# Side-chain swaps in a minibinder against a Lactobacillus thioredoxin

The target was the thiol reductase thioredoxin from Lactobacillus: MNAKKADHLFTKKDRKDRYLYIGRPTCYYCRQYSPVLKDFSKLIKHKLYYLDVSASSKNDSYAFDVLQIPGTPTVMRINNGDVANAWVGGGKSASELYSFLKNN

The starting design was a 92-residue minibinder: GSEAEEYKEKAKELLERYGIDYEKLASMSPRELKEAMEEELRKAGIRIKVPSIAVADSPEDSLAAMISFLFSRGVSEETVKTVLSRIAERLD

A model of the two together, with the target as the first chain:
């Protein structure tokens, strides 16, 4: 998806959780985390949205300047127009990631 | 750099310059820290939702990311210093 579509996730005020993965194909830790994210997408019962920071400068500045992510991979839970929380750096299993994002 | 890099540098400089006990702050869970930040910001008349940001294996980077977020929303350095000082004081 592009930065404009990612920004639309923050316009939803229905108090439902949405999940955004921010990464890039050349990121070593992103590549290692890919199988976990596939499993995580099954746990959330909805689409796991993906913003590729390498796809354009607009995606890059949206991720790093607007959303202020510390790095990739980042997985964030979005609720009611806000970032509720985020996990950065990979390493958690799919169930650990889901539990962390739900409870923090 | 970019604005994001500028705000990250401001957060690191603040932690270093003011000698705020960031190790105590970094020992707080991101959820506890967000709630404390939101409370102290409200006392200052600022209503900002602070995300709980956790960086793997780095409580210090987690803290810096949350501080950087405040700068990105236009919170002044003086206000950030006051908020963090009051939170650290509460841990004593």

All structures, and the direction of every change in binding, were computed predictions that no measurement confirmed.

The site comprised a target strand from D82 to V88, a helix and loop bearing F64, D65, Q68 and P70, and the C-terminal stretch from F100 to N104. Binder residues S52, A54 and A56 paired with the target strand through backbone hydrogen bonds, while binder V55 lay against target P70 and V88. The binder's fourth helix met target Q68 and P70, its first helix touched F64, and its third reached N103. Each trial was compared with the best design so far, called the reference.

## 1. S52G and V55S

I would call S52G with V55S a heavy loser for predicted binding. Binder S52 had hydrogen-bonded to the backbone of target A84 and A86, and binder V55 had covered target P70 and V88. The variant could not be placed reliably on the target. Glycine may have loosened the strand, or serine may have given up needed hydrophobic contact.

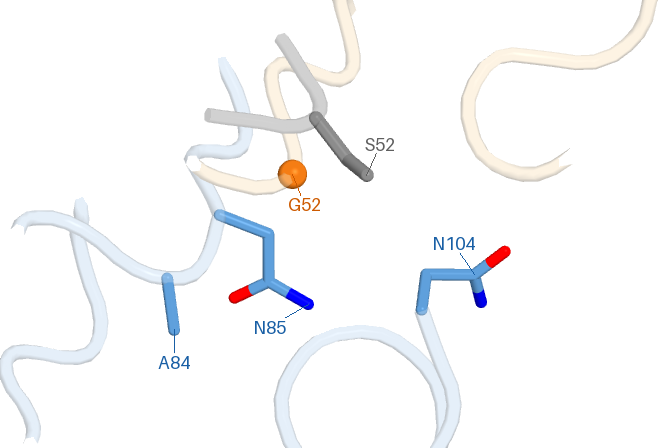
S52G laid onto the earlier pose near target A84, N85 and N104, with the old side chain gray, the new orange and target residues blue. Only one of the repeated predictions is pictured each time, with dashes for its possible hydrogen bonds; some don't hold up in repeat predictions, and the text doesn't count them.

## 2. E3Q and V55T

E3Q and V55T, when placed in the reference, shifted predicted binding sharply for the worse. Binder E3 had no steady target contact, which casts more suspicion on V55T without isolating it. Threonine resembles valine in shape, but would bring a hydroxyl against the nonpolar target residues P70 and V88. No trustworthy pose emerged to confirm this.

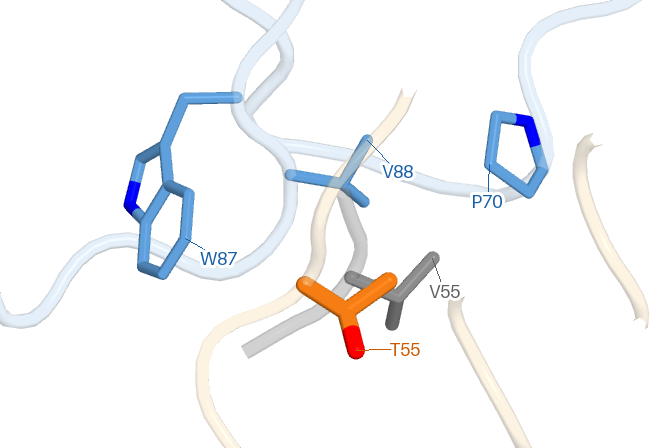
V55T with target P70, W87 and V88.

## 3. I53Q

The consequence of I53Q for modelled complex formation was a large loss. Binder I53, in the strand, had only grazed target P70, A86 and V88, yet the glutamine variant had no dependable pose. Such light contacts do not explain the loss. A branched hydrophobic residue may have been needed to keep the strand shaped for pairing.

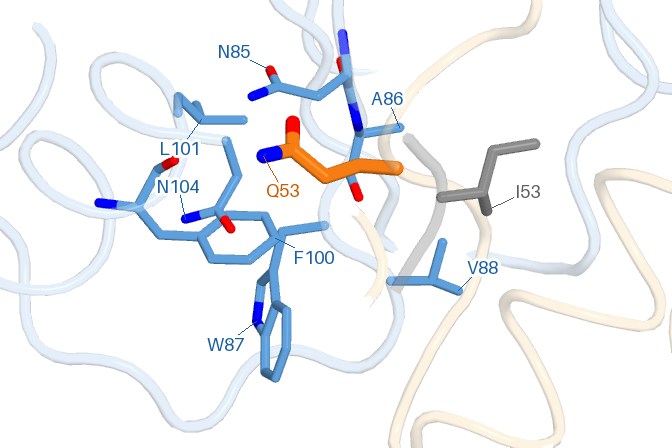
I53Q laid onto the earlier pose, with target N85 to V88, F100, L101 and N104.

## 4. A56G and S72A

Following A56G and S72A, the complex was predicted to be more stable, and both swaps entered the reference. In the loop after the binder strand, G56 kept the backbone hydrogen bond to target V88 but lost alanine's packing against target W87 and G89. In the fourth helix, A72 rested on target Q68 as serine had. Glycine may have eased the turn, or alanine steadied the helix; the contacts alone do not account for the gain.

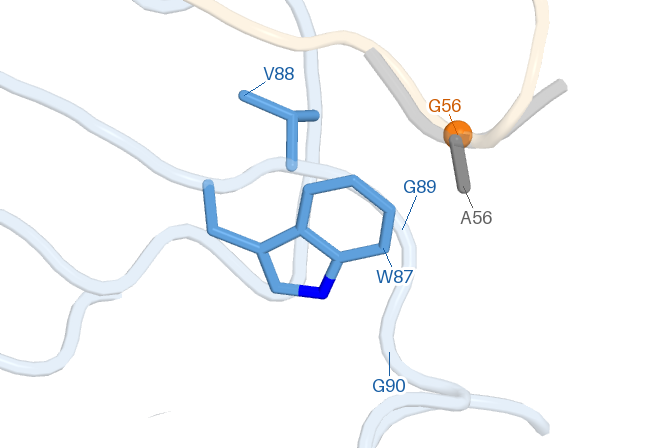
A56G with target W87, V88, G89 and G90.

## 5. E3R and M28L

I would count E3R with M28L a winner for predicted binding, and both were carried forward. Where E3 in the first helix had only brushed the target, R3 formed a salt bridge with target D65, hydrogen-bonded to the backbone of F64 and lay against F64 and P70. Binder Y7 also gained contact with target Q68. Binder loop position 28 made no steady contact before or after, so the charge reversal near an aspartate is the likelier, though unproven, cause.

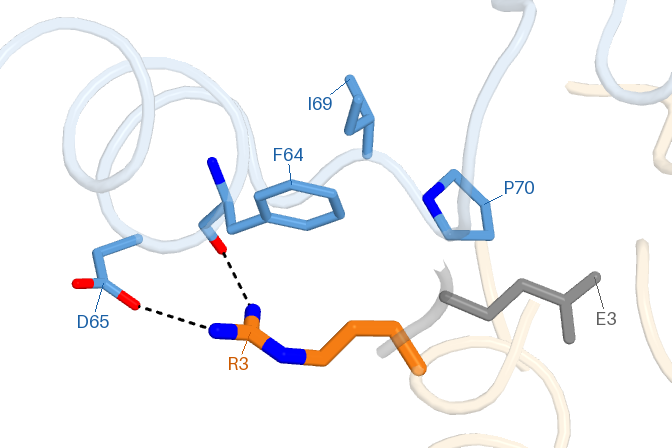
E3R with target F64, D65, I69 and P70, the old binder laid onto the new pose.

## 6. R3M and P51G

Introduced into the reference, R3M and P51G greatly weakened predicted binding. The variant had no reliable placement, so only the old contacts could be read. Methionine could not reproduce the salt bridge from binder R3 to target D65. Glycine removed the ring that had rested on target V83 and probably stiffened the loop before the binder strand. Either swap could have been responsible.

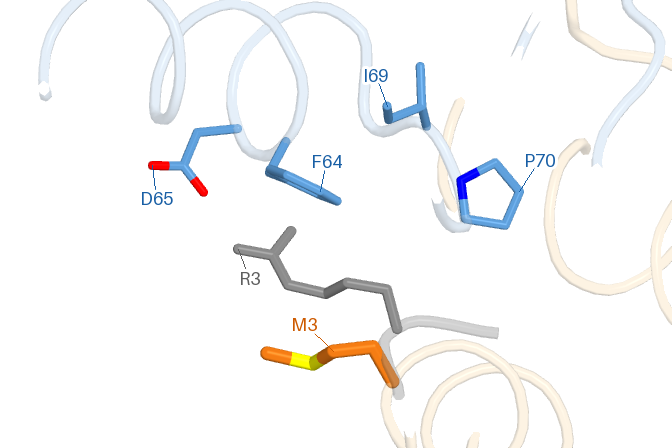
R3M laid onto the earlier pose, with target F64, D65, I69 and P70.

## 7. P51I and S52Y

For P51I with S52Y, the computed result was a severe loss of binding. Binder P51 had contacted target V83, and binder S52 had paired with target A84 and A86; no convincing complex was found afterwards. Isoleucine is hydrophobic but lacks proline's backbone constraint, while tyrosine may have crowded the start of the strand. Their effects could not be separated.

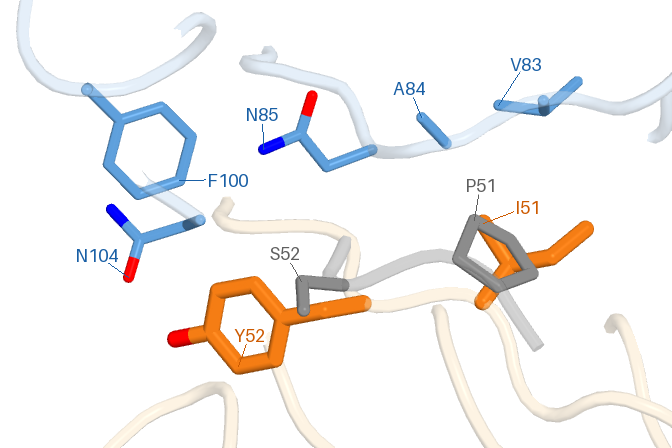
S52Y and P51I with target V83, A84, N85, F100 and N104.

## 8. Y7L and D57L

After Y7L and D57L, the modelled complex was less stable. Binder Y7, in the first helix, had spanned target Q68 and P70, whereas leucine reached only P70. In the loop after the binder strand, L57 lost the faint contact that aspartate had made with target W87. A new hydrogen bond from binder R3 to target Q68 apparently did not compensate. The narrower coverage at position 7 is one plausible cause.

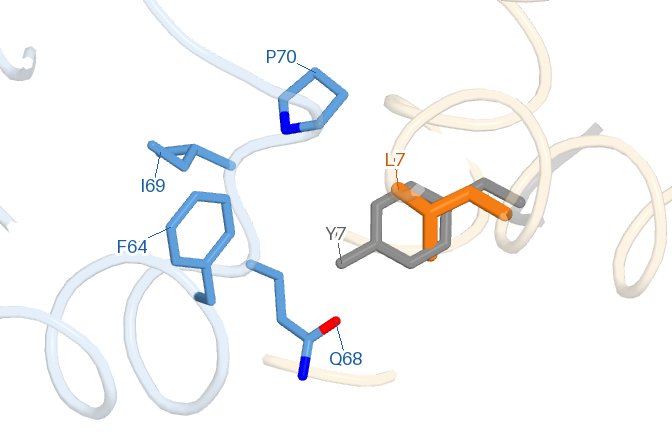
Y7L with target F64, Q68, I69 and P70.

## 9. P30V

I would call P30V a winner for predicted binding, and it joined the reference. Binder P30, in the third helix, had made no steady contact, whereas valine packed against target F100. As the only swap, it owned the gain, probably by adding hydrophobic contact to an aromatic ring that binder A54 also touched.

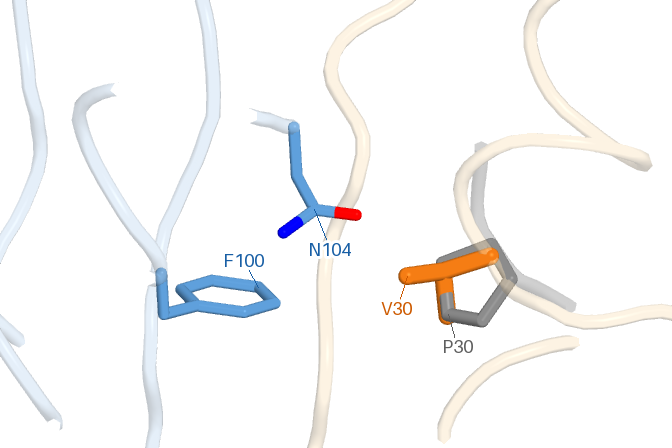
P30V with target F100 and N104.

## 10. R3K and S52R

R3K and S52R, when placed in the reference, left predicted binding about where it was and were not kept. Binder K3 still lay against target F64 and P70 and gained a backbone hydrogen bond with P70, but lost the D65 salt bridge and the hydrogen bond to F64. Binder R52 retained the strand pairing, packed against target N85, F100 and N104, and hydrogen-bonded to N85 and the backbone of F100, N103 and N104. Meanwhile, binder V30 and R31 lost their contacts with target F100 and N103, respectively. Gains and losses may have cancelled.

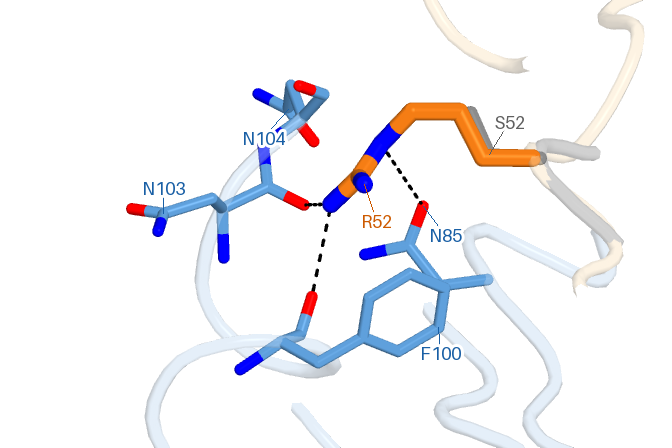
S52R with target N85, F100, N103 and N104.

## 11. P51Y and A65L

The predicted consequence of P51Y with A65L was a large loss in complex formation. Binder P51 had sat against target V83, while A65, in the fourth helix, had lightly touched target P70. The variant could not be positioned with confidence. Leucine may have been too bulky there, although every trial that replaced P51 had fared similarly, each time with a second swap present.

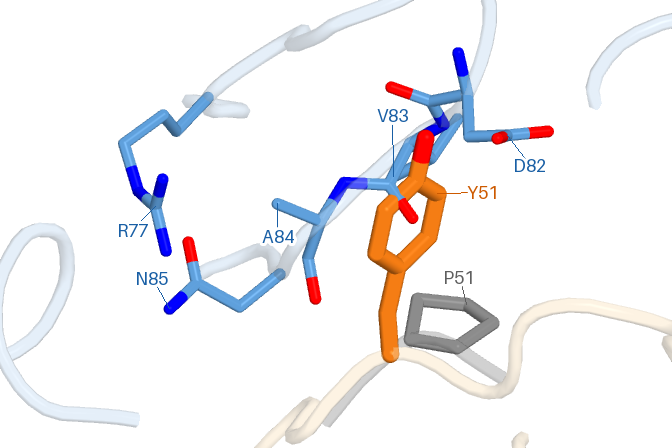
P51Y laid onto the earlier pose, with target R77 and D82 to N85.

## 12. S52A

Following S52A, the complex was predicted to be about equally stable, and the reference was unchanged. Binder A52 kept the backbone hydrogen bonds to target A84 and A86 but lost contact with target N104, and binder R31 lost its bond to target N103. The serine hydroxyl thus seemed dispensable, as suits a position that pairs through its backbone.

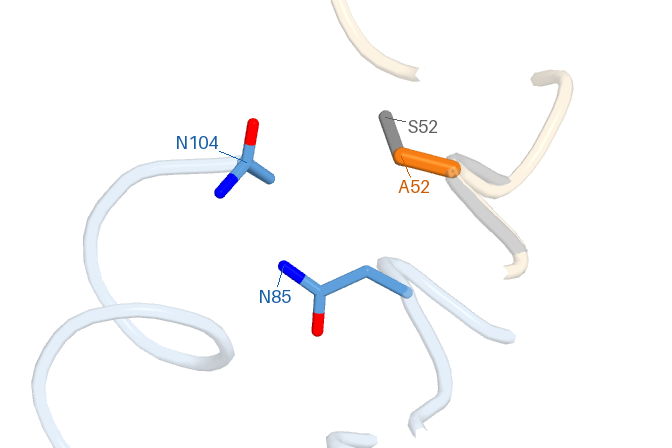
S52A with target N85 and N104.

## 13. S52A and S68Q

I would judge S52A with S68Q a winner for predicted binding, and both were retained. Binder A52 kept the bond to target A86 and the contact with N104, but lost the bond to A84. In the fourth helix, binder Q68 hydrogen-bonded to target Q68, as serine had. Because S52A alone was neutral, the gain pointed to S68Q, at least in this combination. The longer amide side chain may have reached its partner with better geometry.

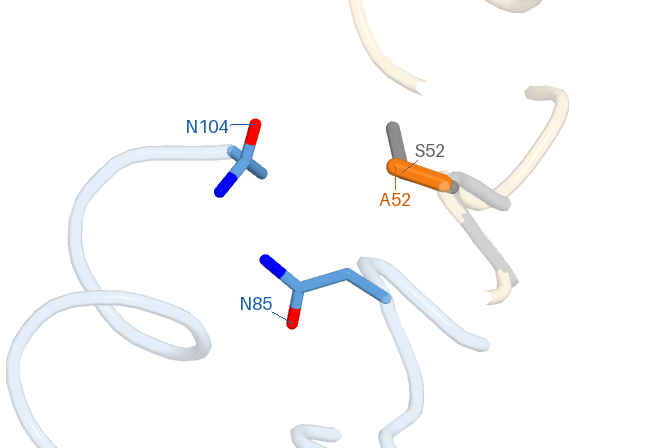
S52A beside target N85 and N104.

## 14. K10R and A64G

Placed in the reference, K10R and A64G left predicted binding essentially unchanged and were not adopted. Neither binder position, in the first and fourth helices respectively, had a steady target contact before or after, which fits the result. Binder K34 gained contact with target N104, without evident net benefit.

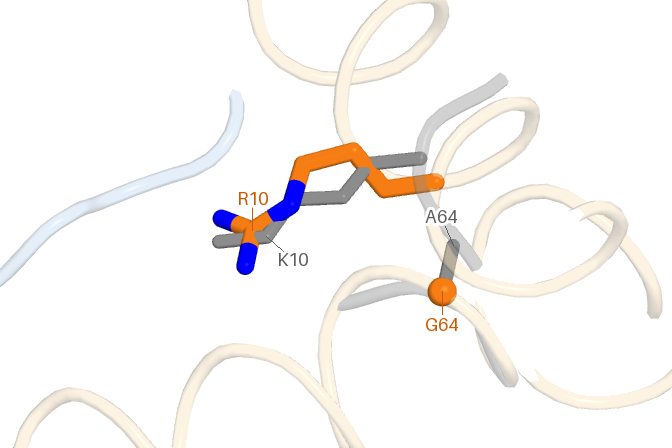
K10R and A64G, with no target residue close enough to be drawn.

## 15. R3L and F69M

For R3L with F69M, the modelled effect on complex formation was a loss. Binder L3 preserved the packing against target F64 and P70, but not the D65 salt bridge or the hydrogen bond to F64. In the fourth helix, F69 had contacted target V83, whereas methionine lay against target Q68 instead. Binder A65 also lost contact with target P70. Both the polar and the hydrophobic losses may have contributed.

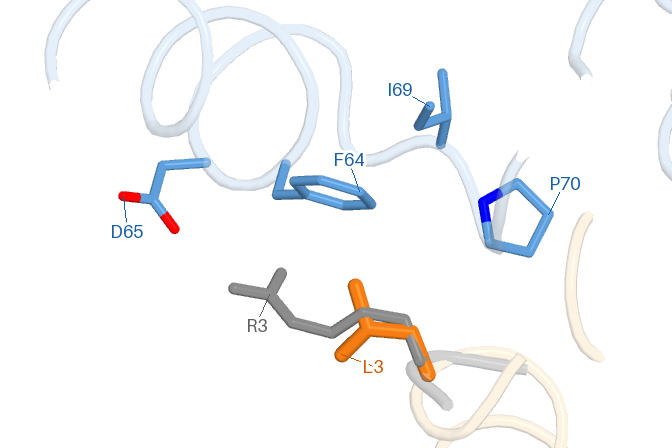
R3L with target F64, D65, I69 and P70.

## 16. V30W and V55I

After V30W and V55I, the complex was predicted to be far less stable. The binder's V30 had fitted against target F100 and its V55 against target P70 and V88, but the variant had no credible pose. Both swaps kept hydrophobic character while adding bulk, which suggests crowding at one or both positions.

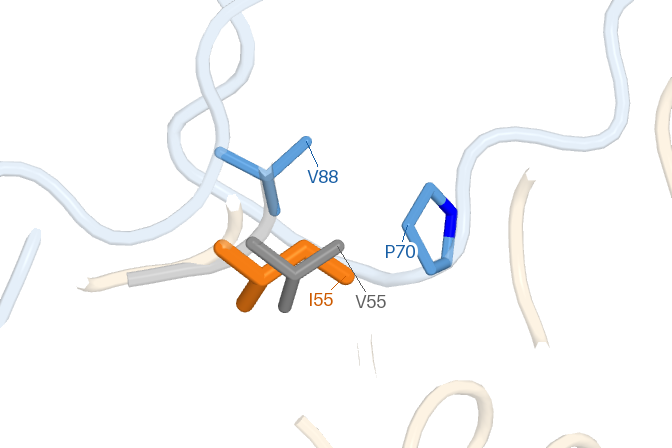
V55I with target P70 and V88.

## The final design and the target's preferences

The best design overall came from trial 13: GSRAEEYKEKAKELLERYGIDYEKLASLSVRELKEAMEEELRKAGIRIKVPAIAVGDSPEDSLAAMIQFLFARGVSEETVKTVLSRIAERLD

It carried E3R, M28L, P30V, S52A, A56G, S68Q and S72A. Its predicted binding was far better than that of the starting design, and its interface was modelled with confidence.

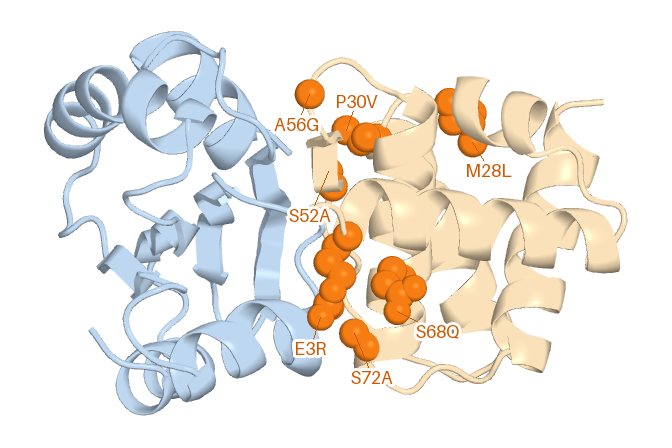
The final complex, with the target pale blue, the binder pale orange and side chains that differ from the start as orange spheres.

The predictions favored a binder whose residues 52, 54 and 56 paired through their backbones with target A86 and V88. Around this core they favored proline at binder position 51 against target V83, isoleucine at 53, and valine at 55 against target P70 and V88. Binder position 52 accepted serine, alanine or, alongside R3K, arginine, and glycine served at 56.

In the binder's helices, the preferred residues were arginine at 3 for target D65 and F64, tyrosine at 7 across target Q68 and P70, and valine at 30 on target F100. The favored fourth helix set alanine at 65 by target P70, phenylalanine at 69 by target V83, and glutamine at 68 and alanine at 72 by target Q68.

The predictions argued against glutamine at binder position 53. Less certainly, because those swaps came in pairs, they also disfavored replacing P51, a polar or larger residue at 55, glycine or tyrosine at 52, a nonpolar residue at 3, and large side chains at 30 or 65.